# A nanobody against a CipC-like protein

The target is the CipC-like antibiotic response protein from Cytospora.

Target sequence: MVFGFGESKDARDQVYDGQPHEGHTSHELIGSAAGFEAVRLWEKKQREEGKPVEHSTAKELIAAAAGFEVDKLIETKGLDFVDREKAKHQAKRQAEELYNQQYGEREQFHPDHEGPREFQGY

Starting nanobody, numbered sequentially along the chain: QVQLVESGGGLAQAGGSLRLSCAASGRTSSIFGMAWFRQPPGKEREFVAAGRWRGDSTYYADSVKGRFTISRDNAKNTVYLQMNSLKPEDTAVYYCAADVPPSPSSDILNNYWGQGTQVTVSS

Co-folded model of the target and the binder:
Amino acid sequence: MVFGFGESKDARDQVYDGQPHEGHTSHELIGSAAGFEAVRLWEKKQREEGKPVEHSTAKELIAAAAGFEVDKLIETKGLDFVDREKAKHQAKRQAEELYNQQYGEREQFHPDHEGPREFQGY
Amino acid sequence: QVQLVESGGGLAQAGGSLRLSCAASGRTSSIFGMAWFRQPPGKEREFVAAGRWRGDSTYYADSVKGRFTISRDNAKNTVYLQMNSLKPEDTAVYYCAADVPPSPSSDILNNYWGQGTQVTVSS
């Protein structure tokens, strides 16, 4: 199960801005937060550079970045109780779904394309 | 600061192999992960492979999966890219990158870069 933009933004803010507790933290929550953040940071970089990017190229980097974001969250927030591999799988799926929802009907990512409103304010 | 220097590029025949090295210096204990990117002639820079500096996670682009292997030797502060079964489309400048948190630019997998090494694969 993957979240939409609104739910994954809420997960991201809860996890990155708070201190997740074992009783309220799952691999889905961590993965969804990491997936949202990976796409957000990737997109920020691409818009700064002003370059179009093929979907497959974007998704490969985003998937690797989502995995690293899970590792960073687990290590910096003390979340060793979270199943790391399940969280990474969720993060990659979440990131791919968010990317596809926003850009998948286009031929490729282009920095002039409208981005998700949920990425604003960071 | 982290400095990265690539080496091992050159000419190869299709079907051949090359091994790229990326030597890291400076604050290498702060490296979270290392990655290889490549820029083929006339194309955008693209992701090739990434790995954790102190863990087992590895990631590969589909176009290189099964042919390329990322590895590391932390005693030498070096990451490697073993490239087997080379194809002419692997021709590119290969860049080593490091992810060193916290990142002032919020770059993903690439807030430090080497200068690149040319790989040319002839048919």

All structures and outcomes here are computed with a structural model, so the effects are plausible predictions that no experiment has checked.

## CDR1 and CDR2

The first mutant, R52Y+Y59I, is predicted to bind much more weakly than the starting nanobody, which remains the working design. Originally, the binder's R52 forms salt bridges with the target's D71 and E75, while its Y59 rests on the target's A64, G67, F68 and K92. The mutant has no reliable modelled pose. Tyrosine cannot replace arginine's charge, and isoleucine is shorter than the ring it displaces, so either change could be responsible.

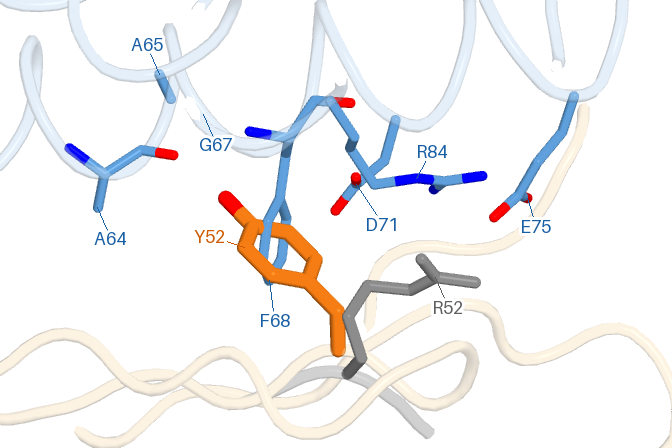
R52Y on the earlier pose, near target F68, D71, E75 and R84, with the old side chain gray, the new one orange and target residues blue. Only one of the repeated predictions is pictured each time, with dashes for its possible hydrogen bonds; the text counts only contacts that most of the models share.

With F32S+G33D, predicted affinity decreases sharply, and the model cannot place the binder with confidence. In CDR1, F32 lies against the target's F68, D71 and K72, and G33 just grazes F68. The pair removes an aromatic surface and puts a charge beside a hydrophobic ring, both plausible costs.

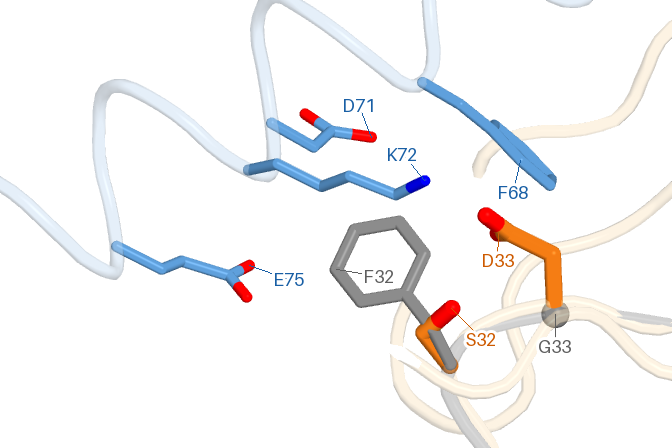
F32S+G33D on the earlier pose, with target F68, D71, K72 and E75.

## CDR3 and its neighbours around target F68

D99A alone is predicted to weaken binding greatly. The binder's D99 forms a salt bridge with the target's K72, and without it no dependable pose emerges. Alanine probably gives up the charge pairing while being too small to offer useful packing in exchange.

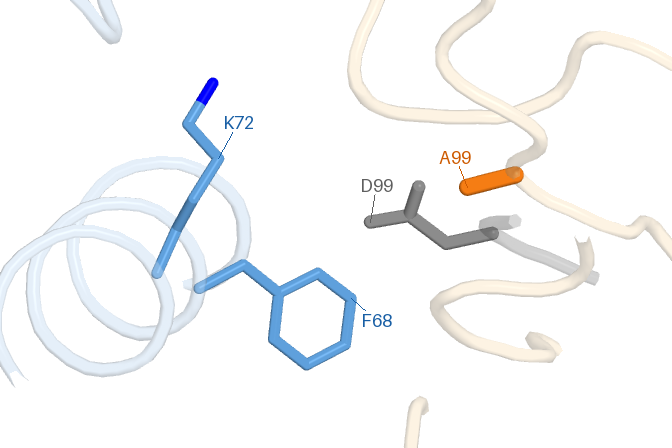
D99A, with target F68 and K72.

G51N+L109V comes out far behind in the prediction, again without a settled pose. The binder's G51, in CDR2, only brushes the target's F68, whereas L109 in CDR3 covers a nonpolar patch of target L61, A64, A65 and F68. Asparagine may crowd the ring, or valine may be too short for the patch.

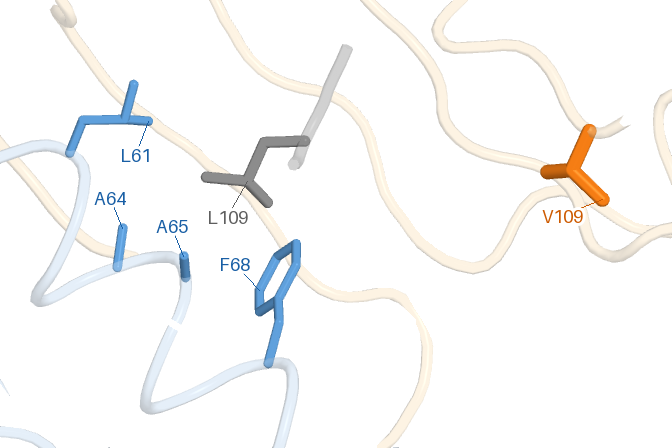
L109V on the earlier pose, with target L61, A64, A65 and F68.

For G33K+L109F, the modelled interaction gets much weaker and the binder's placement is uncertain. Phenylalanine keeps position 109 hydrophobic but enlarges it, while lysine puts a long, charged chain where glycine sat close to the target's F68. This mutant cannot separate the two effects.

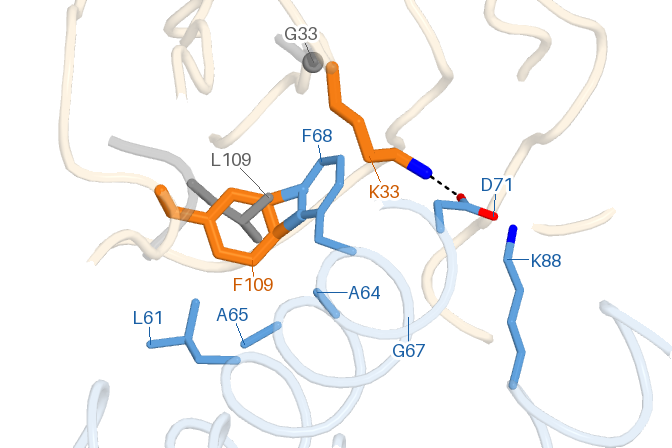
G33K+L109F, with target residues including L61, A64, A65, F68 and D71.

## The polar edge and the hydrophobic patches

R52S is predicted to bind far more weakly, and it yields no trustworthy pose. This mutation isolates the binder's arginine: serine can neither pair by charge with the target's D71 and E75 nor match the packing against F68. Those contacts apparently outweigh any repulsion between R52 and the target's nearby R84.

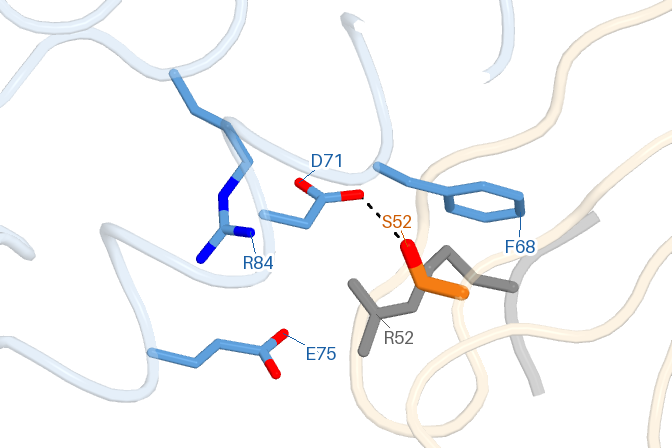
R52S, with target F68, D71, E75 and R84.

Predicted affinity also decreases steeply with Y59R, which the model fails to dock convincingly. The binder's tyrosine lay across the target's A64, G67 and F68 and against K92. Arginine brings a positive charge near that lysine and the neighbouring K88, so repulsion is a reasonable explanation.

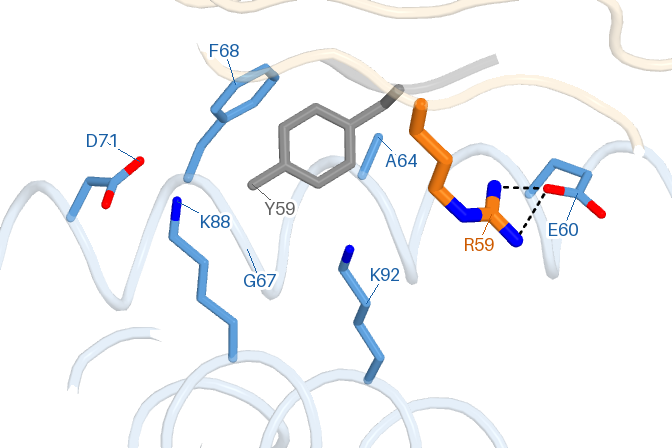
Y59R, with target residues including A64, G67, F68, K88 and K92.

G33A+R52T falls far behind in the prediction and has no clear pose. Like serine, threonine at binder position 52 forfeits the salt bridges to the target's D71 and E75. That loss could be enough, so we learn little about the added methyl group at position 33.

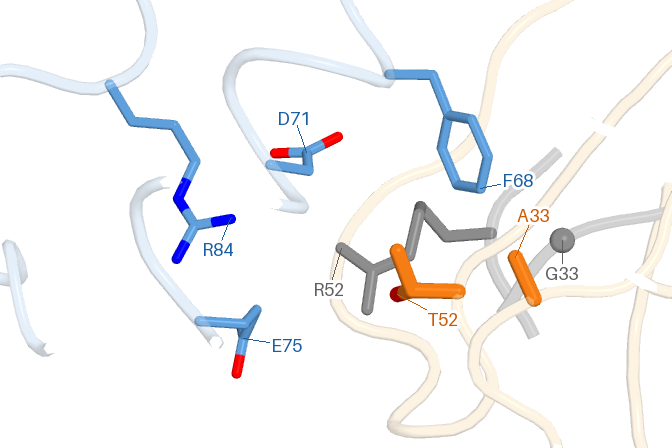
G33A+R52T, with target F68, D71, E75 and R84.

F32D+Y59F is predicted to weaken binding severely, leaving the pose unresolved. Binder position 59 loses only a hydroxyl, but position 32 trades its ring for a negative charge next to the target's F68 and acidic D71. The aspartate is the likelier culprit on chemical grounds, although it is not tested alone.

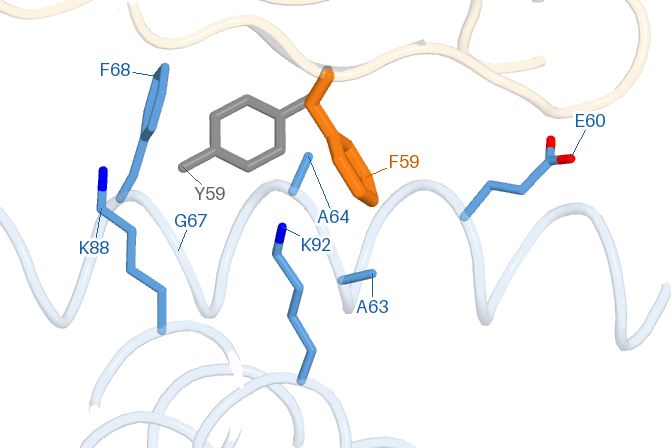
Y59F on the earlier pose, with target residues including A64, G67, F68 and K92.

The modelled interaction gets far weaker with F32S+I108T, and no placement is convincing. The binder's I108 normally sits against the target's L41, W42 and A65, while F32 covers F68. Both replacements are smaller and more polar, which probably loosens two separate hydrophobic contacts. None of the mutations so far is carried forward.

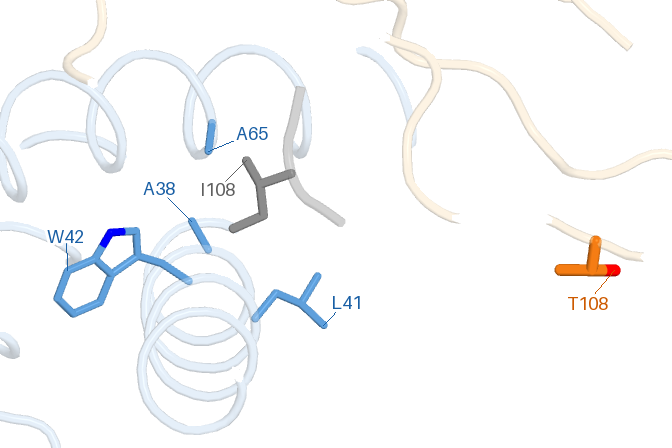
I108T on the earlier pose, with target A38, L41, W42 and A65.

## CDR3 along the target's helices

D99F+L109F is predicted to bind more tightly and becomes the working design. Binder position 99 gives up its salt bridge with the target's K72 and packs against F68 instead. Position 109 leaves target A64 and F68, keeps L61 and A65, and reaches L41, W42 and K45. Elsewhere, the binder's A50 meets F68, and its P104 touches the target's T76 and makes a backbone hydrogen bond to K72.

The salt bridge at 99 is therefore replaceable, perhaps because a ring supplies packing that alanine could not. The result also suggests that G33K was the burden on the earlier L109F mutant, though the two phenylalanines may depend on each other.

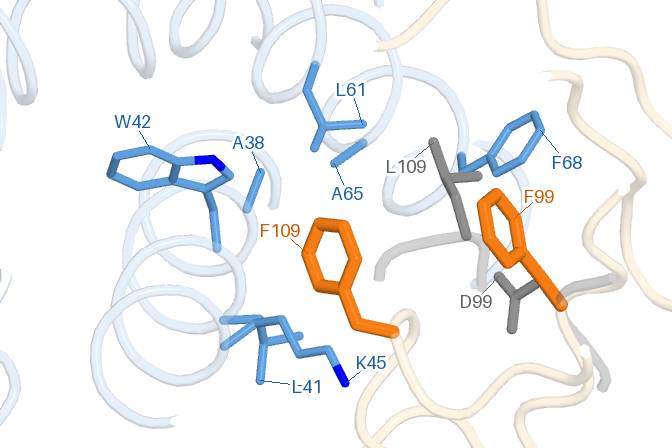
D99F+L109F, with the old binder laid onto the new pose, near target L41, W42, K45, L61, A65 and F68.

Adding P102I+N111Q increases predicted affinity, and both mutations join the working design. Neither the old proline nor the new isoleucine at 102 makes steady contact with the target. N111 made none either, but the longer Q111 reaches the target's L61.

The pose also shifts. In the binder's framework, F37 moves from target L61 to E60, R45 comes to rest on E60, and F47 leaves it. The binder's E44 exchanges a salt bridge with target K51 for packing on S56. Glutamine's reach may help, as may a change in loop shape on losing proline, but neither mutation can take the credit alone.

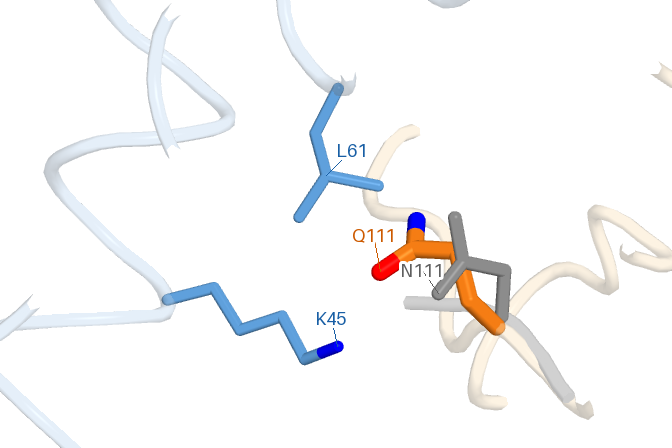
N111Q, with the old binder laid onto the new pose, near target K45 and L61.

F99N+F109L comes out far behind the working design in the prediction and is discarded. In the shifted pose, the binder's F99 lies on the target's A64 and F68, while F109 touches F68 and hydrogen-bonds through its backbone to K45. With both rings gone, the model finds no reliable pose. Leucine served at 109 in the starting design, so the cause may be asparagine, which offers neither charge nor aromatic packing, or the altered surroundings.

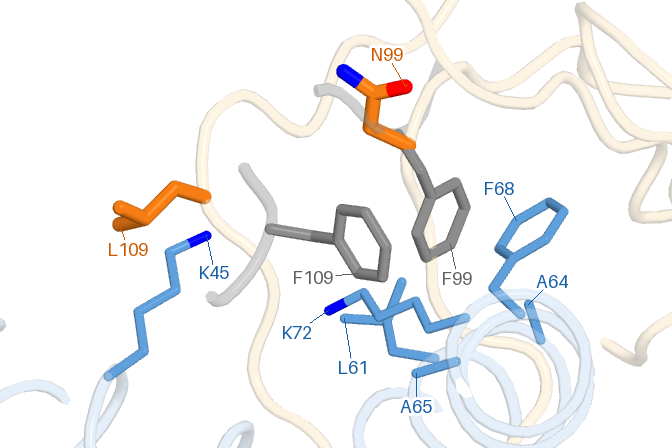
F99N+F109L on the earlier pose, with target residues including K45, A64, F68 and K72.

F109H alone is predicted to bind much more weakly and is also dropped. Histidine loses both the packing on the target's F68 and the backbone bond to K45, making only glancing contact with K45 and K72. The binder's R52 gains contact with F68, but its N110 merely touches K45 where it had formed a hydrogen bond. The binder's F32 also lets go of target D71, and its Y59 loses a hydrogen bond to target A63. A ring alone seems insufficient at 109, and histidine is probably too polar.

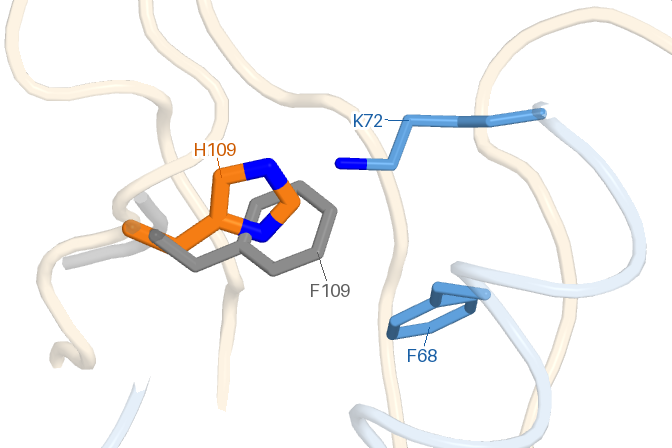
F109H, with target F68 and K72.

## CDR2 and the framework

Y59L is predicted to strengthen binding and is kept. The binder's tyrosine was hydrogen-bonding to the target backbone at A63, A64 and G67 and packing on A64, G67 and K88. Leucine gives up those bonds and rests against the target's K88 and K92, presumably along their hydrocarbon stems. In the binder's framework, E46 gains a backbone hydrogen bond to target E60, and F47 regains contact with it.

A compact, uncharged side chain may let the framework settle closer while avoiding the repulsion suspected for arginine. The earlier isoleucine and phenylalanine came with other mutations and in a different background, so they do not contradict this reading.

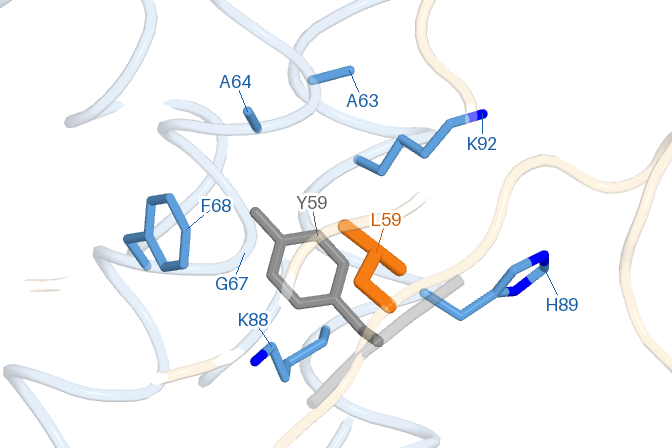
Y59L, with target residues including A63, A64, G67, K88 and K92.

## What the target asks of a binder

The best design overall carries Y59L+D99F+P102I+L109F+N111Q. It is predicted to bind much more tightly than the starting nanobody, and its interface is modelled with confidence.

Final sequence: QVQLVESGGGLAQAGGSLRLSCAASGRTSSIFGMAWFRQPPGKEREFVAAGRWRGDSTLYADSVKGRFTISRDNAKNTVYLQMNSLKPEDTAVYYCAAFVPISPSSDIFNQYWGQGTQVTVSS

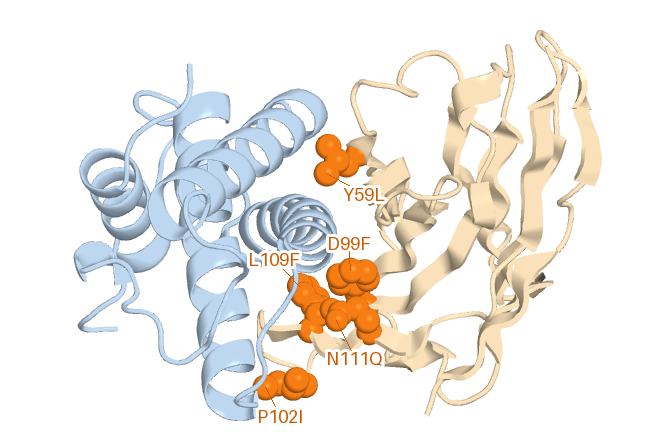
The whole final complex, with the target pale blue, the binder pale orange and the side chains that differ from the start as orange spheres.

The predictions favor a hydrophobic core built around the target's F68, with phenylalanines at binder positions 32, 99 and 109. Beside it, the binder's I108 covers target L41 and K45, while its Q111 and W113 meet L61. At the polar edge, the predictions favor arginine at 52, which retains a salt bridge to the target's E75, and leucine at 59 against the target's K88 and K92. The framework takes part too, with binder F37, R45, E46 and F47 gathered around target E60.

The clearest things to avoid, each predicted to be costly on its own, are serine at 52, arginine at 59, alanine at 99 and histidine at 109. Small polar residues at 32 and 108, and replacements for the glycines at 33 and 51, also look unfavorable, though they appear only in double mutants. Overall, the predictions favor nonpolar side chains over F68, with charges placed at the rim beside opposite charges on the target.